Antibody substitutions against a DUF1540 domain protein

The site on this DUF1540 domain-containing protein from Actinomycetes posed a problem of mixed chemistry. Its loops set acidic and basic side chains among nonpolar ones, so an antibody Fv had to cover greasy surface without stranding charges or hydrogen-bonding groups. All structures and changes in binding described here were predicted by computation, and none was measured.

Target sequence: MADMPRILDCSVTSCSYNKDKNCGAAAITVGYSTSCTTFIPLTVKGGLERAKPFVGACQKADCVHNSALECTAAAISVGAGTADCLSFEAR

Starting Fv: VH: QVQLLQSGAELVRPGASVTLSCKASGYTFTKSNLHWVKQTPVRGLDWIGAFNPRTDVIASNQKVKGRAILTADKSSSTAYMELRSLTSEDSAVYYCTRLKDDDDPAVWGTGTTVTVSS VL: DVLMTQTPLSLPVSLGGQASISCRSSQSVVDSSGNNYLEWYLQKPGQSPKLLIYKASNRDSGVPDRFSGSGSGTDFTLKISRVETEDLGVYYCFQNLQLPYTFGGGTKLEIK

Backbone model:
Amino acid sequence: MADMPRILDCSVTSCSYNKDKNCGAAAITVGYSTSCTTFIPLTVKGGLERAKPFVGACQKADCVHNSALECTAAAISVGAGTADCLSFEAR
Amino acid sequence: QVQLLQSGAELVRPGASVTLSCKASGYTFTKSNLHWVKQTPVRGLDWIGAFNPRTDVIASNQKVKGRAILTADKSSSTAYMELRSLTSEDSAVYYCTRLKDDDDPAVWGTGTTVTVSS
Amino acid sequence: DVLMTQTPLSLPVSLGGQASISCRSSQSVVDSSGNNYLEWYLQKPGQSPKLLIYKASNRDSGVPDRFSGSGSGTDFTLKISRVETEDLGVYYCFQNLQLPYTFGGGTKLEIK
Repeated sequence: MADMPRILDCSVTSCSYNKDKNCGAAAITVGYSTSCTTFIPLTVKGGLERAKPFVGACQKADCVHNSALECTAAAISVGAGTADCLSFEAR
Repeated sequence: QVQLLQSGAELVRPGASVTLSCKASGYTFTKSNLHWVKQTPVRGLDWIGAFNPRTDVIASNQKVKGRAILTADKSSSTAYMELRSLTSEDSAVYYCTRLKDDDDPAVWGTGTTVTVSS
Repeated sequence: DVLMTQTPLSLPVSLGGQASISCRSSQSVVDSSGNNYLEWYLQKPGQSPKLLIYKASNRDSGVPDRFSGSGSGTDFTLKISRVETEDLGVYYCFQNLQLPYTFGGGTKLEIK
């Protein structure tokens, strides 16, 4: 695989993929609202035990890190609130 | 009590590499990210990067671009930072730190002085 | 990168006086829930940095109430009332919203 951005941490503990502020999904998508669209707040926890998630797609085309709807940042964090991509930087 | 014990001072030549260590105690090593911060008199404090010991994910400042290699040994609760291709601009005090979290107080290591001289 | 600009660079103050330090970020350090990811640190001579204020206005445990943080968005202030000799050192603001995390350039508090 190409070097895809990793997720350093995620503070959205209500997400079913969140375990101890880490993401258990295989990959995430950042939507055009700058939020993680993989977020889901079910009553049960899911995800992979030893996930190494990456950003698979980014719909926020006006971010300086967006190239061809992929993220070029080395890593991102996902923040509280609406599962915000914390590496967003407007062009 | 939570402590971050850093390795001793280093005197190195330009072009060489150095590895700094940060041994954590008093908390579960894999529950918190560890950060590295550089300090010089001119620039003050500069964040270098972070290591997530649960996932091995690294975030690094572009300013160190591939020269700072962050690793850890989970069995000894020790984080490492290797600095490669040293120049005089790398002469600094380097701190490891656990930043403030909702659940955990901030903790700073005592710092390691690196001196790069020919 | 988020640039953090502190003013003043040097701040002489009388014992018992009041000090005010400004920190401005080049872009908002507020998340979508309204939390300000802005911290204030004090580094005393010969010591490691020590957290004073987190989330812009919350004092860390053991920090005297004469330290207060305020502000939101891009403009933040640290105020120190009744300055004591223990308060001497360099103060740094720090944003930890966006990678890379960044510090201000520092403000040296000195007694006149």

Antibody residues are marked HC (heavy chain) or LC (light chain) and numbered sequentially along each chain; unmarked residues belong to the target. Each trial was compared with the parent sequence, the best design up to that point.

Trial 1. Changing LC Leu99 to Arg in CDR-L3 scored level with the parent sequence, which was retained. Arginine preserved the packing on Ile76 and added hydrogen bonds to Ser87 and the Ala75 backbone, but LC Gln98 lost its bond to the Phe88 backbone. Gains and losses may have cancelled.

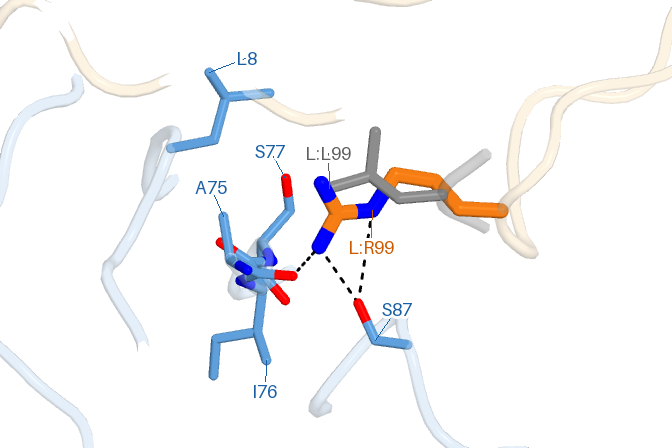
LC Leu99 to Arg near Ala75, Ile76 and Ser87, with the old side chain gray, the new one orange and target residues blue. Throughout, dashed lines are the polar contacts of just the one model drawn; the text counts only contacts that most of the models share.

Trial 2. HC Asn33 to Ser, in CDR-H1, scored far below the parent sequence and was dropped. Asparagine had hydrogen-bonded to Asp9. The variant could not be placed reliably on the target, so its contacts were unknown, but the shorter serine may have failed to reach that carboxylate.

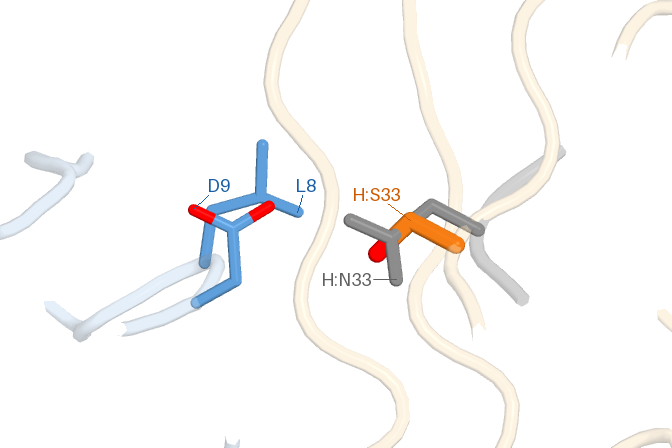
HC Asn33 to Ser beside Leu8 and Asp9.

Trial 3. Together, HC Val57 to Ala and LC Leu99 to Phe scored far above the parent sequence and replaced it. The phenyl ring covered Leu8, Ala75, Ile76 and Ser77, where leucine had packed only on Ile76. In CDR-H2, alanine merely grazed Arg6 and Leu8, against which valine had rested. Meanwhile HC Asn33 gained packing on Leu8, the HC Thr55 backbone bonded to Arg6, and HC Asp56 formed a salt bridge with Lys52. Broader nonpolar coverage and a resettled loop could both have contributed.

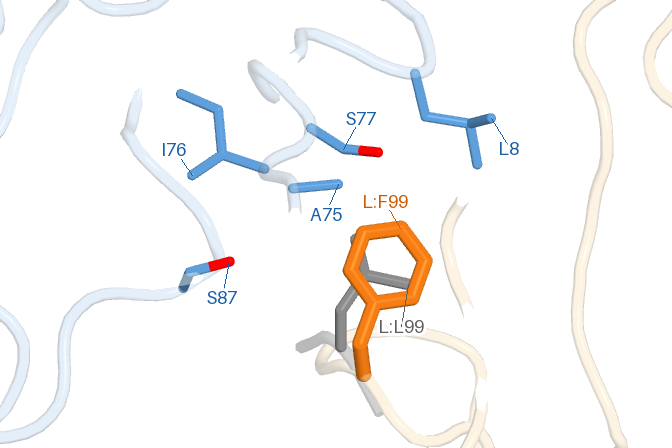
LC Leu99 to Phe among Leu8, Ala75, Ile76 and Ser77.

Trial 4. The combination of HC Asn33 to Gly, HC Asp56 to Asn and HC Asp103 to Glu scored far below the parent sequence and was discarded. No dependable complex emerged. The substitutions removed the side chain bonded to Asp9 and the charge paired with Lys52, and lengthened a CDR-H3 residue that had only brushed Lys21. Their effects could not be separated.

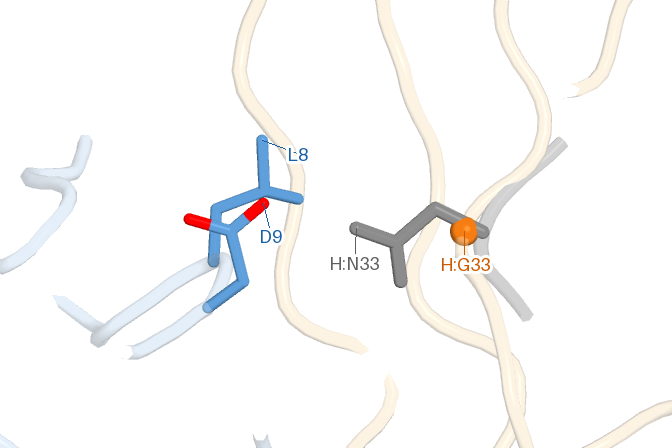
HC Asn33 to Gly next to Leu8 and Asp9.

Trial 5. With LC Ser32 to Thr in CDR-L1, the design scored about the same, and the parent sequence stood. Threonine kept the hydrogen bond to Thr82 and the bond from its own backbone to Asp84, while its side chain packed on Asp84 instead of bonding to it. Either small hydroxyl residue seemed to fit.

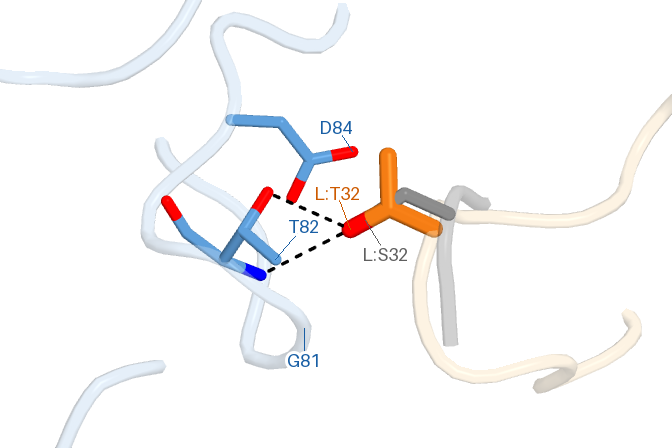
LC Ser32 to Thr near Thr82 and Asp84.

Trial 6. Lengthening HC Asn52 to Gln in CDR-H2 scored far below the parent sequence and was not kept. Asparagine had bridged Asn22 and the Leu8 backbone with hydrogen bonds. The variant's placement was uncertain, but an extra methylene plausibly pushed the amide out of register with these partners.

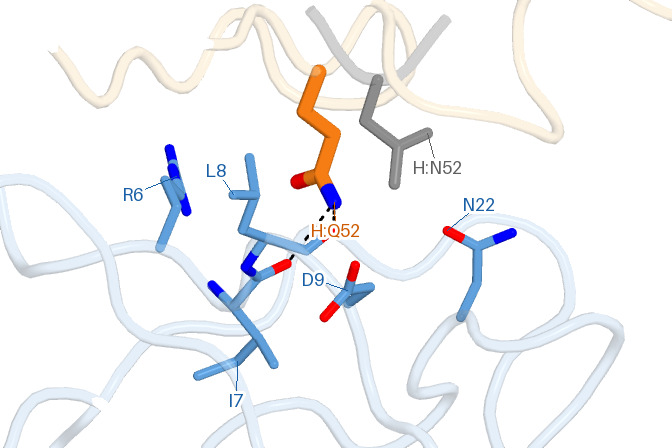
HC Asn52 to Gln near Leu8 and Asn22.

Trial 7. HC Thr55 to Asp scored above the parent sequence and was carried forward. Aspartate retained the backbone hydrogen bond to Arg6, added a salt bridge to it and packed against Lys52. A carboxylate likely suited this basic corner of the site. Elsewhere, HC Lys31 paired with Asp20 and LC Ser32 packed on Asp84.

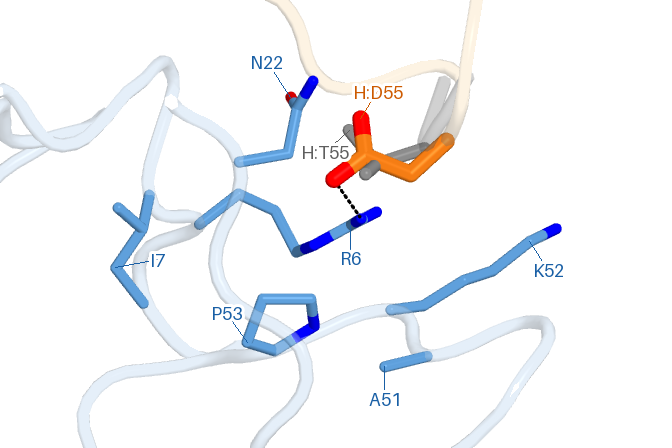
HC Thr55 to Asp with Arg6 and Lys52.

Trial 8. Pairing HC Asn33 to Thr with HC Asp101 to Trp scored below the parent sequence, so neither was adopted. Threonine still packed on Leu8 but lost the bond to Asp9. In CDR-H3, tryptophan lay across Ser11, Thr13 and Lys21, giving up aspartate's salt bridge to Lys21, although HC Asp104 formed one instead. The added surface apparently did not repay the lost polar contacts, and LC Asp31 also came near the like-charged Asp84.

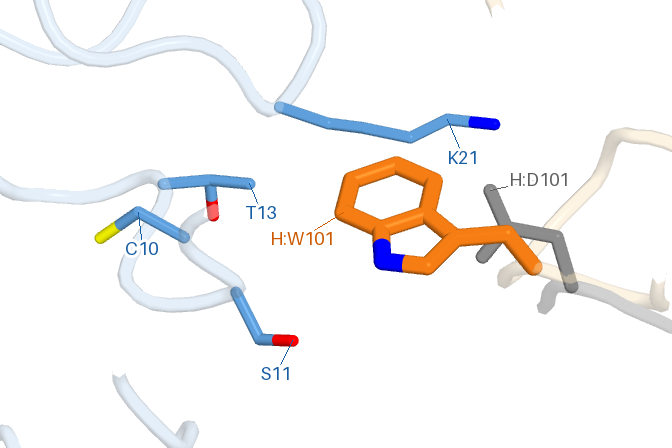
HC Asp101 to Trp near Ser11, Thr13 and Lys21.

Trial 9. A variant carrying HC Asn33 to Ile and HC Ala57 to Met scored far below the parent sequence and was set aside. It yielded no trustworthy binding arrangement. Isoleucine could not hydrogen-bond to Asp9, and methionine may have crowded Arg6 and Leu8, on which alanine had by then settled. Either could have been responsible.

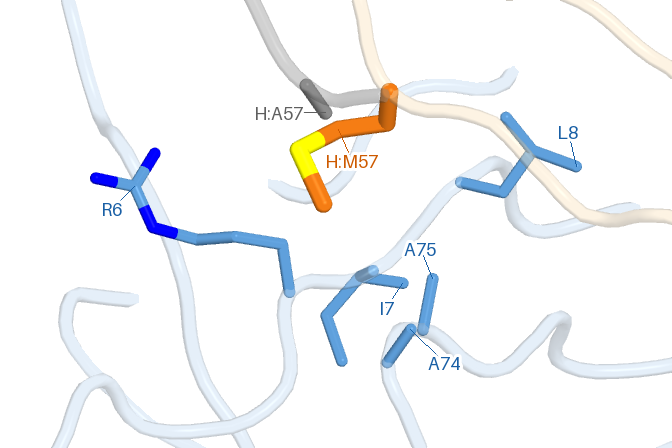
HC Ala57 to Met by Arg6, Ile7 and Leu8.

Trial 10. HC Arg54 to Lys, LC Ser33 to Gly and LC Gln98 to Pro jointly scored above the parent sequence and became the new one. Lysine packed on Asn22 as arginine had. Glycine gave up a hydrogen bond to the Ala80 backbone, and proline gave up those to the Leu86 and Phe88 backbones. LC Ser32 exchanged packing on Asp84 for a bond to the Thr82 backbone, while LC Asp31 approached Asp84. These contacts did not explain the gain; altered loop shape was one possibility.

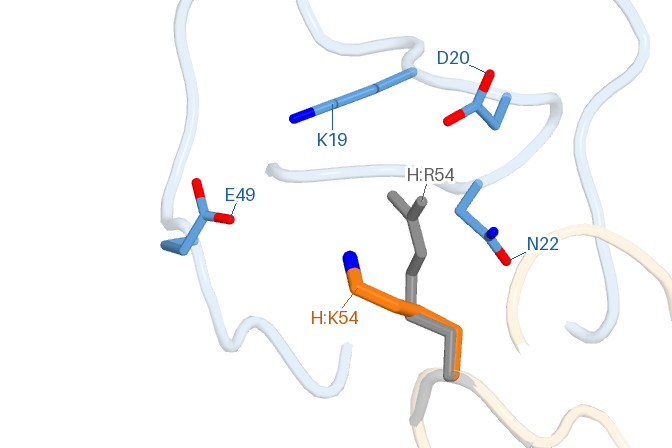
HC Arg54 to Lys near Asp20, Asn22 and Glu49.

Trial 11. Introducing LC Ser32 to Arg, LC Asn35 to Ala and LC Phe99 to Ile scored far below the parent sequence, which stayed. Arginine lost serine's hydrogen bonds to Thr82 and Asp84, merely packing on the latter and bonding to the backbone of the target's Ser33. Alanine lost a faint contact with Ala80 and Gly81. Isoleucine held Ala75 but released Leu8 and Ile76. Both the polar and nonpolar losses probably mattered.

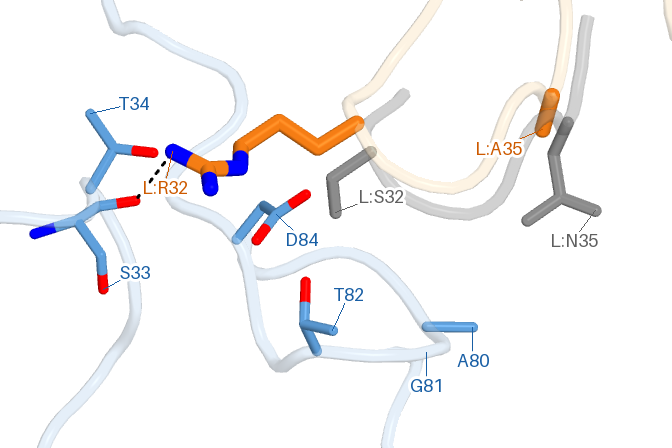
LC Ser32 to Arg and LC Asn35 to Ala near the target's Ser33, Gly81, Thr82 and Asp84.

Trial 12. LC Leu97 to Pro, in CDR-L3, scored below the parent sequence and went no further. Both residues packed on Leu86, so the contacts offered no clear cause. A second proline beside LC Pro98 may have strained the loop.

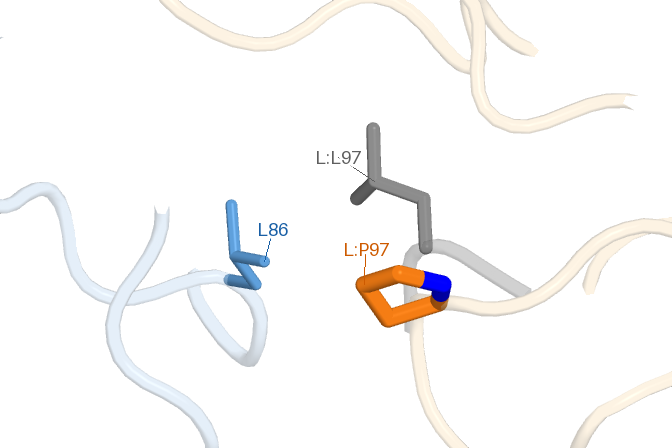
LC Leu97 to Pro against Leu86.

Trial 13. HC Ala59 to Trp, HC Asp102 to Trp and LC Phe99 to Tyr scored far below the parent sequence as a set and were abandoned. The antibody docked differently. The HC tryptophans replaced marginal contacts, Trp59 bonding to Asp9 and Trp102 lying on Ser16, Thr43, Val44 and Lys45. LC Tyr99 sat against Lys21, away from the nonpolar patch that phenylalanine had covered. The combined bulk may not have fitted the earlier orientation.

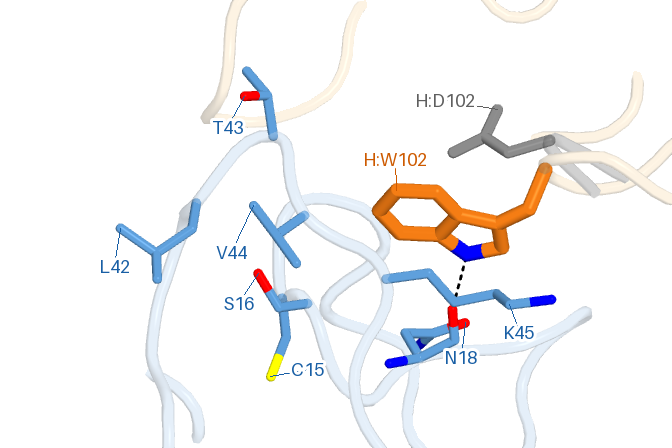
HC Asp102 to Trp near Ser16, Thr43, Val44 and Lys45, with the old binder overlaid on the new pose.

Trial 14. The design with HC Asp102 to Gln, LC Asp31 to Phe and LC Ser32 to Gly scored far below the parent sequence and was passed over. Glutamine, like the aspartate before it, scarcely met the target. Phenylalanine removed a like charge near Asp84 and packed on Asp84 and Leu86, but glycine lost all of serine's hydrogen bonds to Thr82 and Asp84. That loss may have outweighed any relief of repulsion.

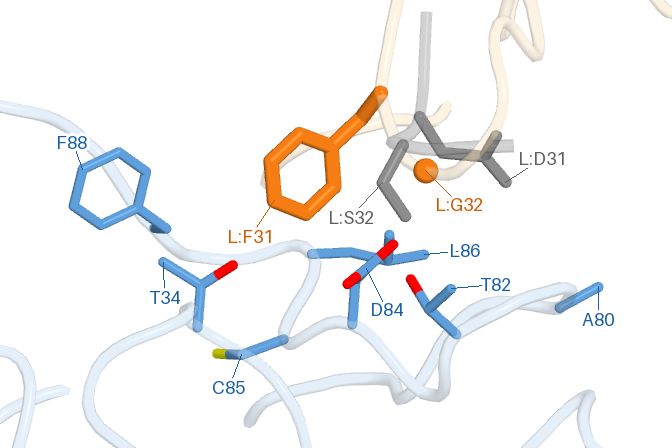
LC Asp31 to Phe and LC Ser32 to Gly near Thr82, Asp84 and Leu86.

Trial 15. Reverting LC Phe99 to Leu scored far below the parent sequence, so phenylalanine remained. Leucine packed only on Ala75, losing Leu8 and Ile76. HC Ala57 also lost Leu8, though HC Asn33 gained a bond to its backbone. This lone substitution isolated the ring's importance, which probably lay in spanning both target loops.

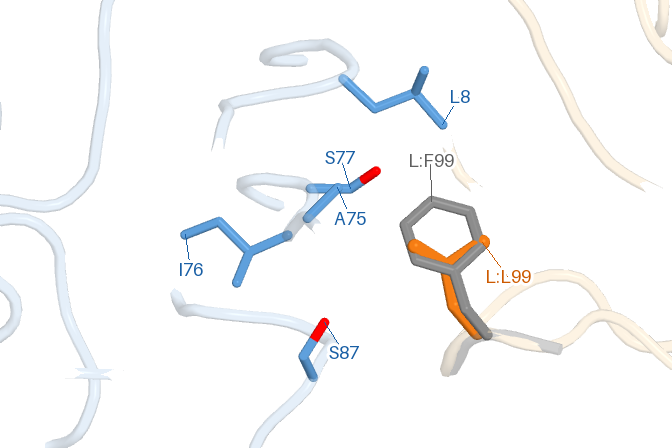
LC Phe99 to Leu amid Leu8, Ala75 and Ile76.

The best design came from trial 10. It scored far above the starting Fv and had a confidently predicted interface, carrying HC Lys54, Asp55 and Ala57 with LC Gly33, Pro98 and Phe99.

Final Fv: VH: QVQLLQSGAELVRPGASVTLSCKASGYTFTKSNLHWVKQTPVRGLDWIGAFNPKDDAIASNQKVKGRAILTADKSSSTAYMELRSLTSEDSAVYYCTRLKDDDDPAVWGTGTTVTVSS VL: DVLMTQTPLSLPVSLGGQASISCRSSQSVVDSGGNNYLEWYLQKPGQSPKLLIYKASNRDSGVPDRFSGSGSGTDFTLKISRVETEDLGVYYCFQNLPFPYTFGGGTKLEIK

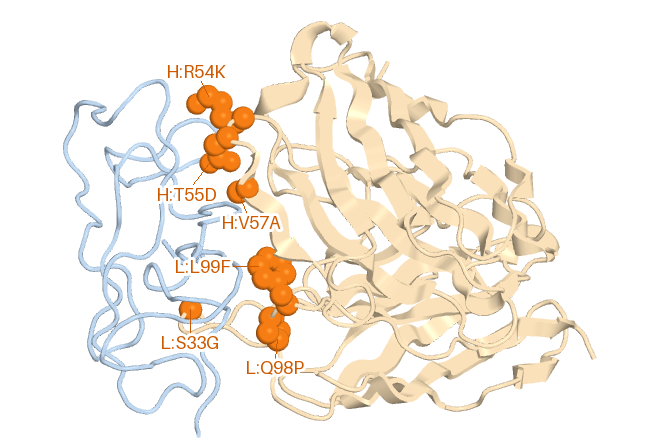
The final complex, with the target pale blue, the binder pale orange and side chains differing from the start as orange spheres.

The predictions favored a nonpolar center surrounded by short, well-placed polar groups. Phenylalanine at LC 99 covered Leu8, Ala75 and Ile76, and leucine at LC 97 suited Leu86. Asparagine was preferred at HC 33 for Asp9, and at HC 52 for Asn22 and the Leu8 backbone. Aspartate at HC 55 complemented Arg6, while those at HC 56 and HC 101 paired with Lys52 and Lys21, though neither was tested alone. LC 32 accepted a small hydroxyl side chain facing Thr82 and Asp84.

The predictions argued against replacing either asparagine, shrinking LC Phe99 to an aliphatic residue or putting proline at LC 97. Less certainly, because the substitutions came in groups, they also disfavored removing the LC 32 hydroxyl or adding tryptophans to CDR-H3.